# Antibody Fv variants against a Ramlibacter tataouinensis DUF4242 protein

Target, a DUF4242 domain-containing protein from Ramlibacter tataouinensis: MALFVIEREFAEQLELTADSVRLVSKINAETGVHWLFSFLSADKKKTYCLYEAPNAEAIREAARRANVPADVIVEVSEFRPESLV

Starting Fv, numbered sequentially along each chain: VH: DVQLQESGPSLVKPSQTLSLTCSVTGDPSIIPGWSWIRKFPGNRLEYMGYVSFIDIPYYNPSLKSRISITRDTSKNQYYLDLNSVTTEDTATYYCANSDLDYWGQGTLVTVSA VL: DIVLTQSPATLSVTPGNSVSLSCRASQSVSKYLHWYQQKSHESPRLLIKFATTLVSGIPSRFSGSGSGTDFTLSINSVETEDFGMYFCQQDYRTLQTFGGGTKLEIK

Predicted starting complex, target first:
């Protein structure tokens, strides 16, 4: 499993519902990806979402099934200032 | 099984807004989203955009200043609005599910003065 | 935008012969290339999904191959009901695009 950041930009302000979150969670479970959390821009039109997945292709498949954009997928690793020696 | 049917005007004047409705019958409850596609004279297909089940729209960049795709889940209806049309918007308009495996029958819209 | 270039534009064939239709993508679409048939006055009909997977209910004389940028739809022993337009389509990127089509007609 590796970490990925997905950058998404939307035509309109993002408004999520409990039903929408449930379906995304179901698709993620079926495709083997795990949505950890997201940052939402102040204008609510851009997200940066952190995912765990085996590869970027799994993320792309999950997004295709959910009908959400995933054109920008960047593999990342966490580092924290306190863990640098 | 899912069935889709486009409805709306067959003739629109230039500068007006083209408005179409897609009515869905069958069991649409777990469909990720709905798309609009148009076919121009000469058989060129253009993907116009979608609205997802989570109400996130996506629009073809060539259309994004003129297009709106919305839905009303209580009516199982999905809507296309295309503003400021010209004769170049004359096409057959299709609605389809997100996987593009269920398509409506298409509706020809002519833009003419 | 990912441009899909289909060739030939028109393919004339005698029923019973086999044909191959080409679709080339301007950049890799991985396996996310799908094939449609559209007959006159009908909506498109999905034949092959993910480059190679035959859709349920589609005759086995249809098959797909390729990945990345070069894709082929094959029809083994063309039947009279197979004449019409064939389109490739990609959904690798959010902006989905279609090829210009190949017209399959009787020779």
């Amino acid at each position: 499993m590796a970490l990925f950041v997905i950058e998404r930009e939307f035509a309109e302000q993002l408004e999520l519902t409990a039903d929408s979150v449930r379906l995304v969670s179901k698709i993620n479970a079926e495709t083997g990806v795990h949505w950890l959390f997201s940052f939402l821009s102040a204008d609510k039109k851009k997200t940066y979402c952190l995912y765990e997945a085996p590869n970027a292709e799994a993320i792309r498949e999950a997004a295709r099934r959910a009908n959400v954009p995933a054109d920008v997928i960047v593999e990342v690793s966490e580092f924290r200032p306190e863990s640098l020696v | 099984d899912v069935q889709l049917q486009e409805s709306g005007p067959s003739l629109v004047k230039p500068s007006q807004t083209l408005s179409l409705t897609c009515s869905v019958t069958g069991d649409p409850s777990i469909i990720p989203g709905w798309s609009w596609i148009r076919k121009f004279p000469g058989n060129r297909l253009e993907y116009m955009g979608y609205v997802s089940f989570i109400d996130i729209p996506y629009y073809n960049p060539s259309l994004k200043s003129r297009i709106s795709i919305t839905r009303d889940t209580s009516k199982n209806q999905y809507y296309l609005d295309l503003n400021s049309v010209t004769t170049e918007d004359t096409a057959t308009y299709y609605c389809a599910n997100s996987d593009l495996d269920y398509w409506g029958q298409g509706t020809l819209v002519t833009v003419s003065a | 935008d990912i441009v899909l270039t289909q060739s030939p534009a028109t393919l004339s064939v005698t029923p019973g012969n086999s044909v191959s239709l080409s679709c080339r993508a301007s950049q890799s679409v991985s396996k996310y290339l799908h094939w449609y048939q559209q007959k006159s006055h009908e909506s498109p009909r999905l034949l092959i999904k993910f480059a190679t997977t035959l859709v349920s209910g589609i005759p086995s004389r249809f098959s797909g191959s390729g990945s990345g940028t070069d894709f082929t739809l094959s029809i083994n022993s063309v039947e009279t009901e197979d004449f019409g337009m064939y389109f490739c389509q990609q959904d690798y990127r959010t902006l989905q695009t279609f090829g210009g089509g190949t017209k399959l007609e009787i020779k």

All structures and binding changes were computational predictions, and none was confirmed by measurement.

## 1. Heavy-chain I56Y

Heavy-chain I56, in CDR-H2, lay against target F10 and L14. Its replacement with tyrosine was computed to be strongly unfavorable, and no reliable binding mode emerged. This hydrophobic patch may suit a compact aliphatic side chain better than a larger ring with a polar hydroxyl.

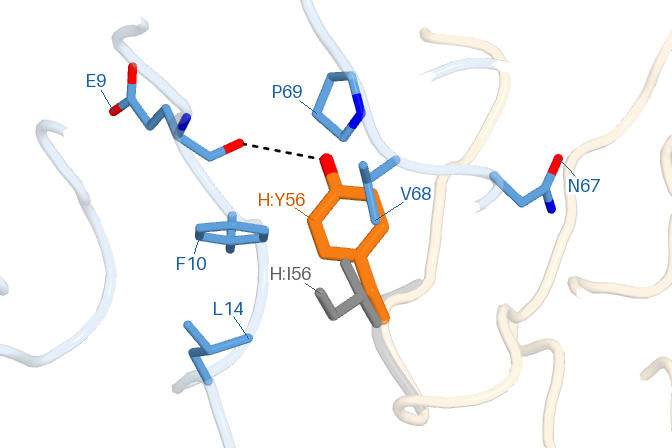
Heavy-chain I56Y near target F10, L14 and V68, with the old side chain in gray, the new one in orange and target residues in blue. In every panel, a dashed line is a polar contact in that particular model; some don't hold up in repeat predictions, and the text doesn't count them.

## 2. Heavy-chain S52R + D99N

Heavy-chain S52 contacted target N67, while heavy-chain D99 formed a salt bridge with target R64. The double mutant underperformed the starting design by a wide margin in silico and could not be placed reliably. Arginine may have crowded target N67, and asparagine removed a charge complementary to target R64, but the two effects were not separated.

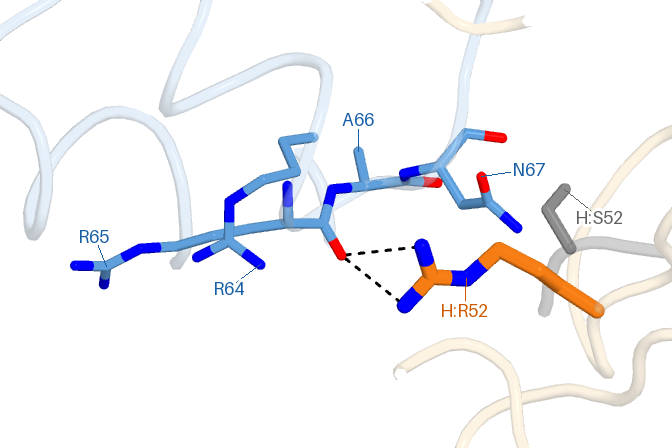
Heavy-chain S52R beside target R64, R65, A66 and N67.

## 3. Heavy-chain D99Y + light-chain T94R

This variant replaced the heavy-chain D99 salt bridge partner of target R64, along with light-chain T94, which rested on target P69 and hydrogen-bonded to target D71. The pair was predicted to diminish binding sharply, leaving the complex poorly defined and the starting design still the running best. Either bulky replacement could have disrupted a close polar fit, even though arginine complements the charge of target D71.

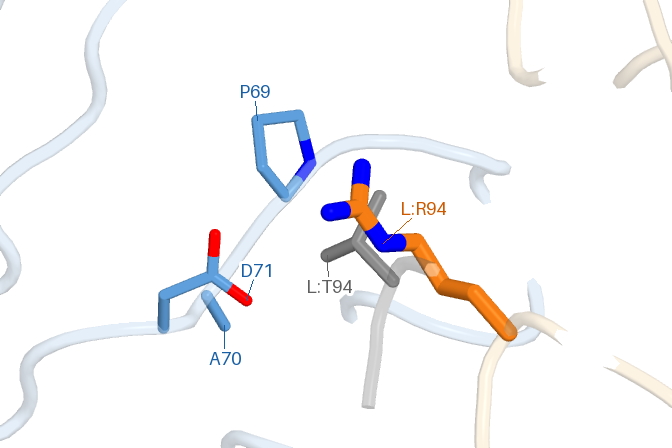
Light-chain T94R near target P69, A70 and D71.

## 4. Heavy-chain I30E + P32N

In CDR-H1, heavy-chain I30 grazed target L23, and P32 sat against target R65 and A66. The variant outperformed the starting design in silico and became the running best.

Heavy-chain E30 made fuller contact with target L23, N32 lightly touched target N67, and neighboring I31 reached target I27. Light-chain R93 lost its contact with target D71. Removing the proline may have let the loop settle differently, although neither mutation was tested alone.

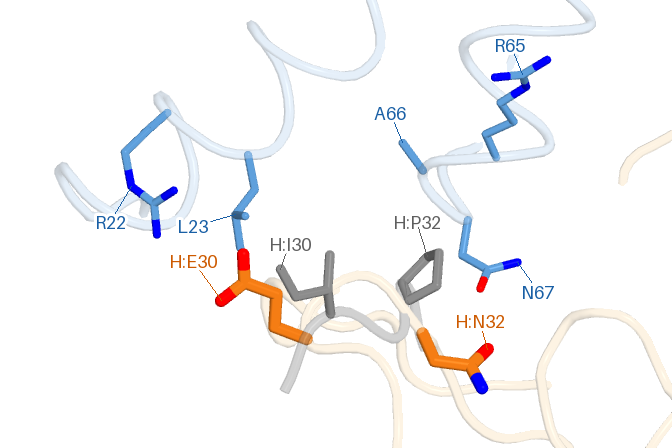
Heavy-chain I30E + P32N with target R22, L23, R65, A66 and N67.

## 5. Heavy-chain S52D + light-chain R93A

Heavy-chain S52 adjoined target N67, and light-chain R93 lay close to the like-charged target R60. Together the mutations were computed to be highly unfavorable, and the binding orientation became uncertain. Any relief of charge repulsion was apparently outweighed, perhaps by the cost of confining an aspartate beside target N67 or by a change in CDR-L3.

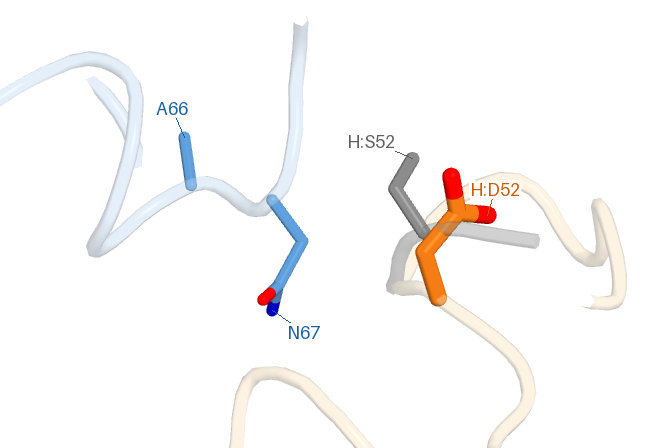
Heavy-chain S52D next to target A66 and N67.

## 6. Light-chain L95Y

Light-chain L95, in CDR-L3, had no persistent contact with the target. With tyrosine there, the design fell far below the running best in silico and lacked a dependable binding mode. Target contacts did not explain this. The position usually lies near the junction of the variable domains, where a larger ring might displace the binding loops.

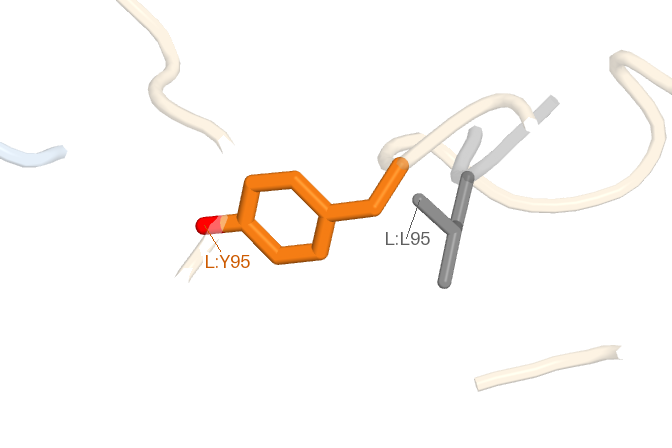
Light-chain L95Y, with no target residue close enough to be drawn.

## 7. Light-chain Y92N + R93P

Light-chain Y92 lay along target R60 and hydrogen-bonded to it, while light-chain R93 placed a positive charge nearby. A large loss of binding was predicted for the pair, and the model settled on no clear complex. Asparagine lacks the reach and flat surface of tyrosine, and proline restricts the backbone, so either could have disturbed CDR-L3.

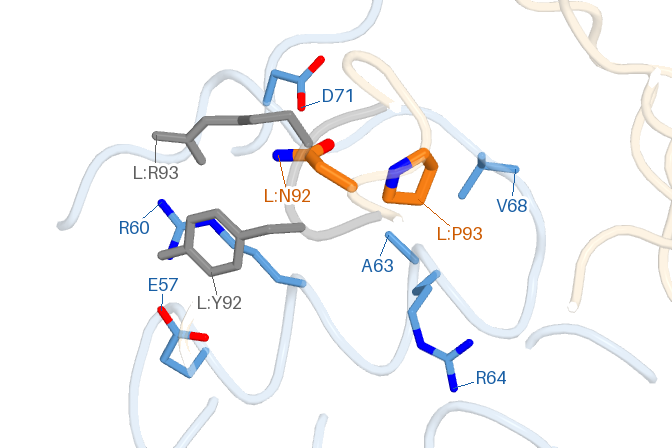
Light-chain Y92N + R93P, laid onto the earlier design's pose, near target E57, R60, R64 and D71.

## 8. Light-chain S30G + D91T

Light-chain S30 brushed target E57, and light-chain D91 formed a salt bridge with target R64. The variant was computed to be about neutral, and the running best was retained.

Neither new residue held a lasting target contact. Heavy-chain E30 left target L23, while light-chain R93 regained target D71. The lost salt bridge seemed dispensable in this combination, possibly because heavy-chain D99 still offered target R64 a negative charge.

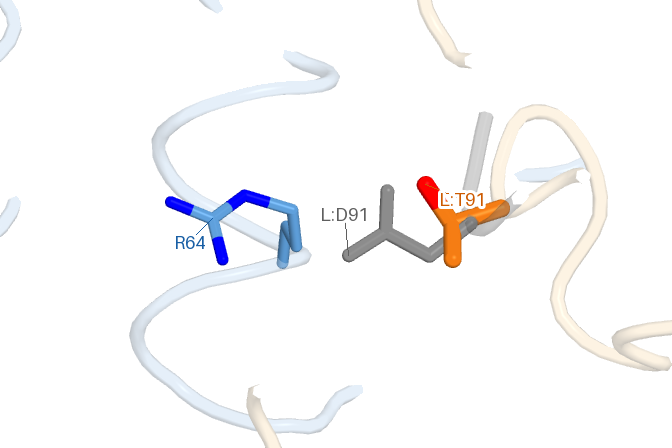
Light-chain D91T beside target R64.

## 9. Heavy-chain I31Y + S52P

Heavy-chain I31 contacted target I27, and heavy-chain S52 contacted target N67. This combination underperformed the running best in silico.

Heavy-chain Y31 lay on target L23, which E30 no longer touched, and P52 stayed against target N67. Heavy-chain F53 exchanged target I27 and A66 for target D19, and light-chain R93 picked up target D71. Moving a phenyl ring from nonpolar neighbors toward an acid may have been costly, though either mutation could have caused the shift.

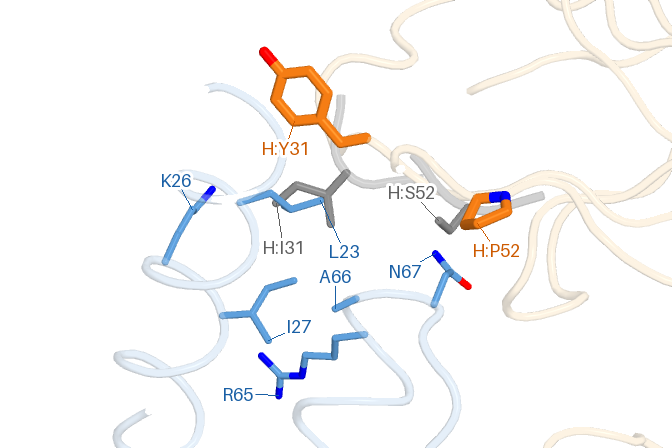
Heavy-chain I31Y + S52P near target L23, I27, A66 and N67.

## 10. Light-chain Y32L + F50L

Light-chain Y32 and F50 both lay against target R64, and Y32 also hydrogen-bonded to target E61. Exchanging the rings for leucines was predicted to diminish binding severely, with no trustworthy placement of the Fv. Leucine provides neither a hydroxyl nor an aromatic face for cation–π interaction, so hydrophobicity alone was probably insufficient around this arginine.

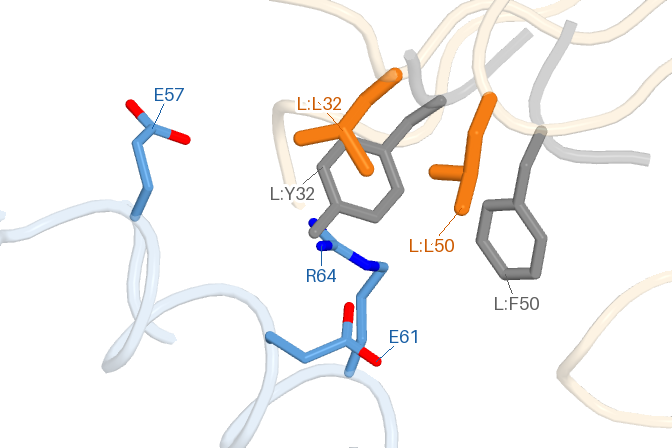
Light-chain Y32L + F50L with target E57, E61 and R64.

## 11. Heavy-chain Y50E

Heavy-chain Y50 rested on target N67 and hydrogen-bonded to the backbone of target N67 and V68. Glutamate was computed to be very unfavorable, and the complex was left unresolved. A shorter, charged side chain probably could replace neither the ring's surface nor the hydroxyl's bonds to the backbone.

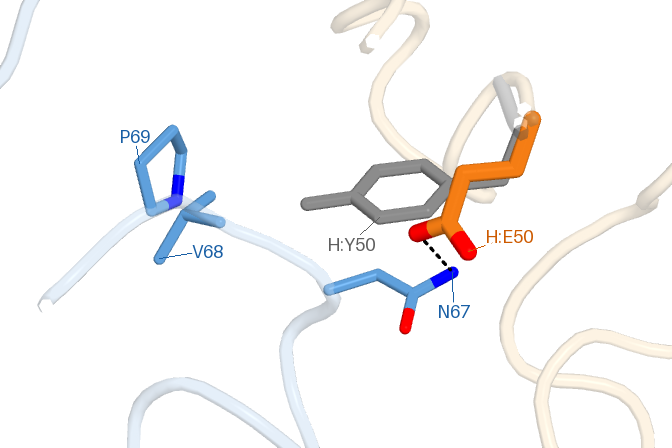
Heavy-chain Y50E near target N67, V68 and P69.

## 12. Heavy-chain N32R + P57T

Heavy-chain N32 made only glancing contact with target N67, and heavy-chain P57 lay against target E12. The pair was predicted to boost binding and was carried forward, with heavy-chain E30, as the running best.

Heavy-chain R32 contacted target R65, while T57 stayed on target E12 and added a backbone-to-backbone hydrogen bond with target A11. Heavy-chain E30 and I31 lost their contacts with target L23 and I27, and light-chain R93 returned to target D71. Threonine has the backbone NH that proline lacks, which plausibly allowed the new bond, but its contribution was not isolated.

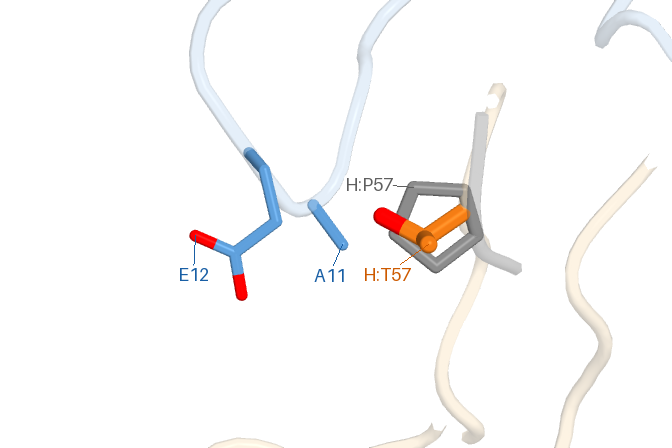
Heavy-chain P57T alongside target A11 and E12.

## 13. Light-chain K31H + T94K

Light-chain K31 skimmed target E57, whereas light-chain T94 contacted target P69 and bonded to target D71 through both backbone and side chain. In silico, the variant underperformed markedly and had no well-defined binding mode. As in variant 3, a long basic residue may have fitted poorly in place of threonine, although a second mutation again complicated the reading.

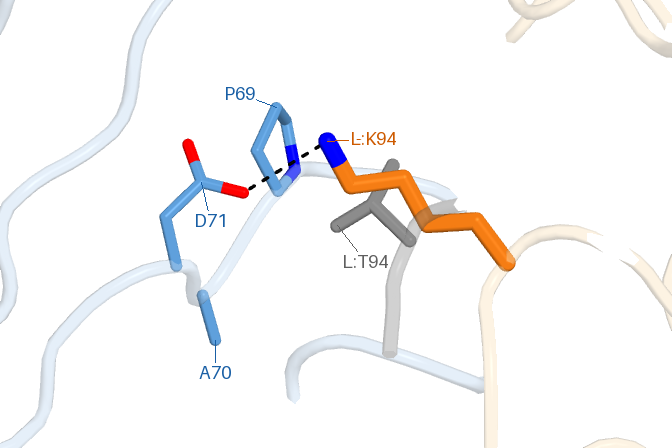
Light-chain T94K near target P69, A70 and D71.

## 14. Heavy-chain G33D

Heavy-chain G33 was in marginal contact with target N67. Introducing aspartate was predicted to diminish binding. The new side chain pressed against target N67 and hydrogen-bonded to it, but heavy-chain R32 lost target R65. The added bond may not have repaid the cost of burying a charge or giving up glycine's backbone freedom.

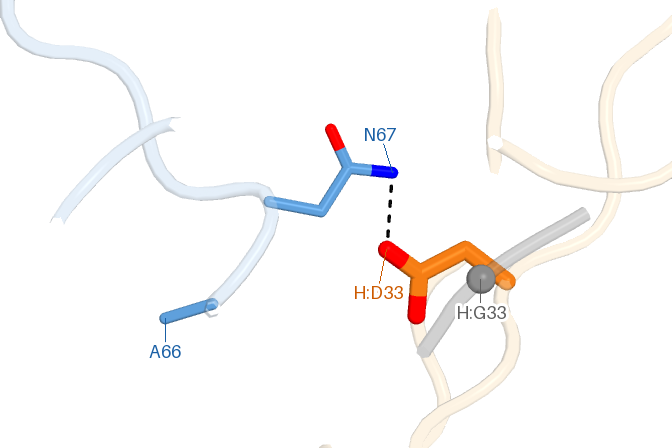
Heavy-chain G33D beside target A66 and N67.

## 15. Heavy-chain I54F + light-chain S30R

Heavy-chain I54 sat on target S20, and light-chain S30 was just within reach of target E57. The mutations were computed to be strongly unfavorable together.

Heavy-chain F54 contacted target S20 and V68, and light-chain R30 formed a salt bridge with target E57. Heavy-chain T57, however, lost its backbone bond to target A11. The larger side chains may have shifted CDR-H2 away from that loop, so that added contacts came with a poorer overall fit.

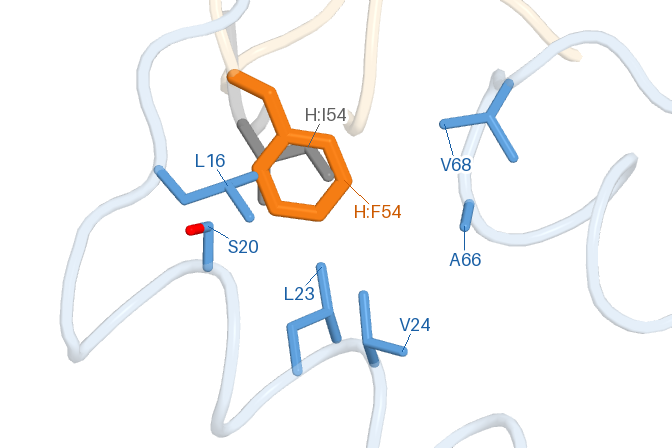
Heavy-chain I54F among target L16, S20, L23, V24 and V68.

## 16. Heavy-chain R32P + S98T

Heavy-chain R32 contacted target R65, and heavy-chain S98, in CDR-H3, hydrogen-bonded to target N67. The variant underperformed the running best in silico.

Both new residues touched target N67, and T98 preserved the hydrogen bond. Elsewhere, heavy-chain F53 left target L23, and heavy-chain T57 and Y59 lost their hydrogen bonds to target A11 and E12. A cost of proline at position 32 would agree with variant 4, but threonine's extra methyl could also have moved the heavy chain.

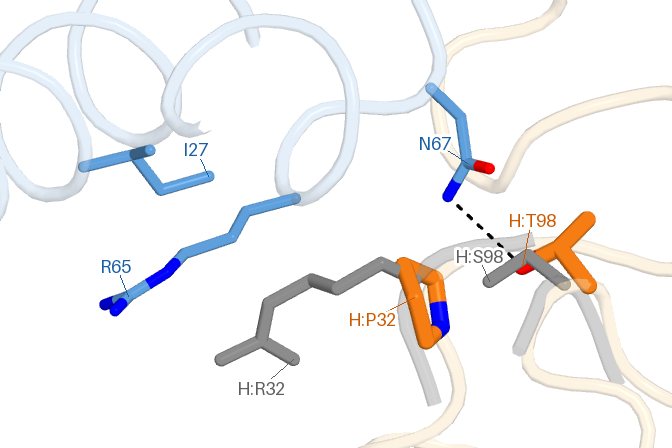
Heavy-chain R32P + S98T near target I27, R65 and N67.

## 17. Heavy-chain T57Y

Heavy-chain T57 contacted target E12 and shared a backbone hydrogen bond with target A11. Tyrosine outperformed threonine in silico, and this variant became the running best. Both interactions persisted and no new partner appeared, so the contacts did not explain the gain. The ring may have offered more surface to target E12.

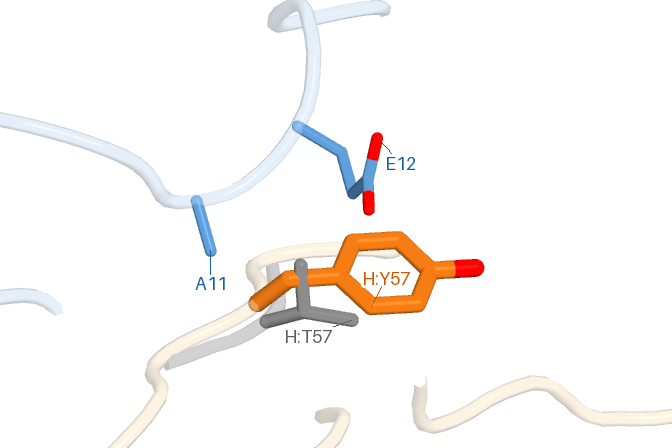
Heavy-chain T57Y alongside target A11 and E12.

## 18. Heavy-chain Y50W

Heavy-chain Y50 lay against target N67 and hydrogen-bonded to its backbone. Tryptophan was computed to be unfavorable, and the running best stood.

Heavy-chain W50 still touched target N67 but made no hydrogen bond, and heavy-chain R32 lost a backbone hydrogen bond to the same residue. The penalty was milder than for glutamate, suggesting that a ring preserved part of the fit while tyrosine's hydroxyl completed it.

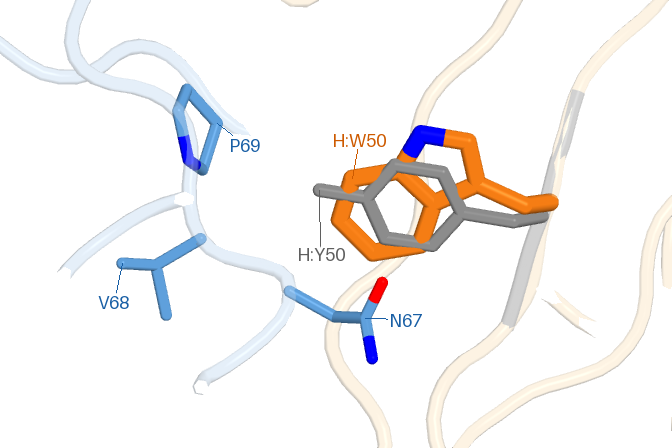
Heavy-chain Y50W near target N67, V68 and P69.

## Final design and predicted preferences of the target

Variant 17 was the best overall, carrying heavy-chain I30E + P32R + P57Y and an unchanged light chain. It far outperformed the starting design in silico, with moderate confidence in its modelled interface.

Final sequence: VH: DVQLQESGPSLVKPSQTLSLTCSVTGDPSEIRGWSWIRKFPGNRLEYMGYVSFIDIYYYNPSLKSRISITRDTSKNQYYLDLNSVTTEDTATYYCANSDLDYWGQGTLVTVSA VL: DIVLTQSPATLSVTPGNSVSLSCRASQSVSKYLHWYQQKSHESPRLLIKFATTLVSGIPSRFSGSGSGTDFTLSINSVETEDFGMYFCQQDYRTLQTFGGGTKLEIK

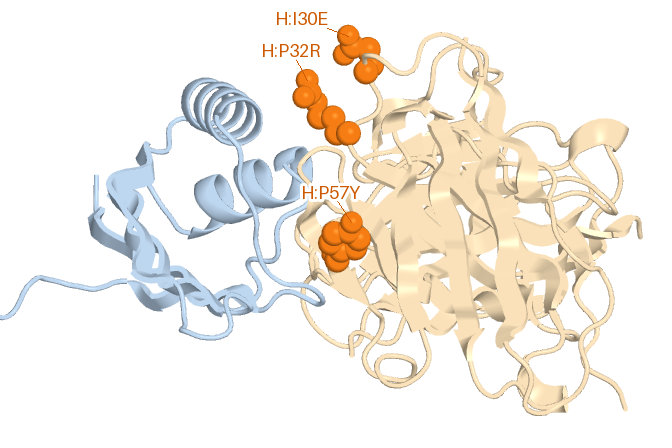
The final complex, with the target in pale blue, the binder in pale orange and side chains differing from the start as orange spheres.

Around target R64, the predictions favored aromatic residues at light-chain 32 and 50 and aspartate at heavy-chain 99, while light-chain D91 appeared more expendable. They also favored keeping light-chain Y92 against target E57 and R60, and the small, polar light-chain T94 at target P69 and D71. These preferences came from paired mutations.

At target N67, the predictions favored tyrosine at heavy-chain 50, with small, uncharged neighbors at heavy-chain G33, S52 and S98. Heavy-chain R32 bonded to target N67 through its backbone, and its charge was not shown to matter. Along target F10 to E12, the preferred arrangement was a compact hydrophobe at heavy-chain 56 and a backbone-bonded tyrosine at 57, supported by Y59. Heavy-chain F53 and I54 covered target L23 and S20.

The predictions argued against tyrosine at heavy-chain 56 or light-chain 95 and acids at heavy-chain 33 or 50. Less directly, they disfavored proline at heavy-chain 32 or 57, replacement of heavy-chain S52, and long basic residues at light-chain 94. New hydrogen bonds or salt bridges did not ensure better predicted binding when existing contacts were lost.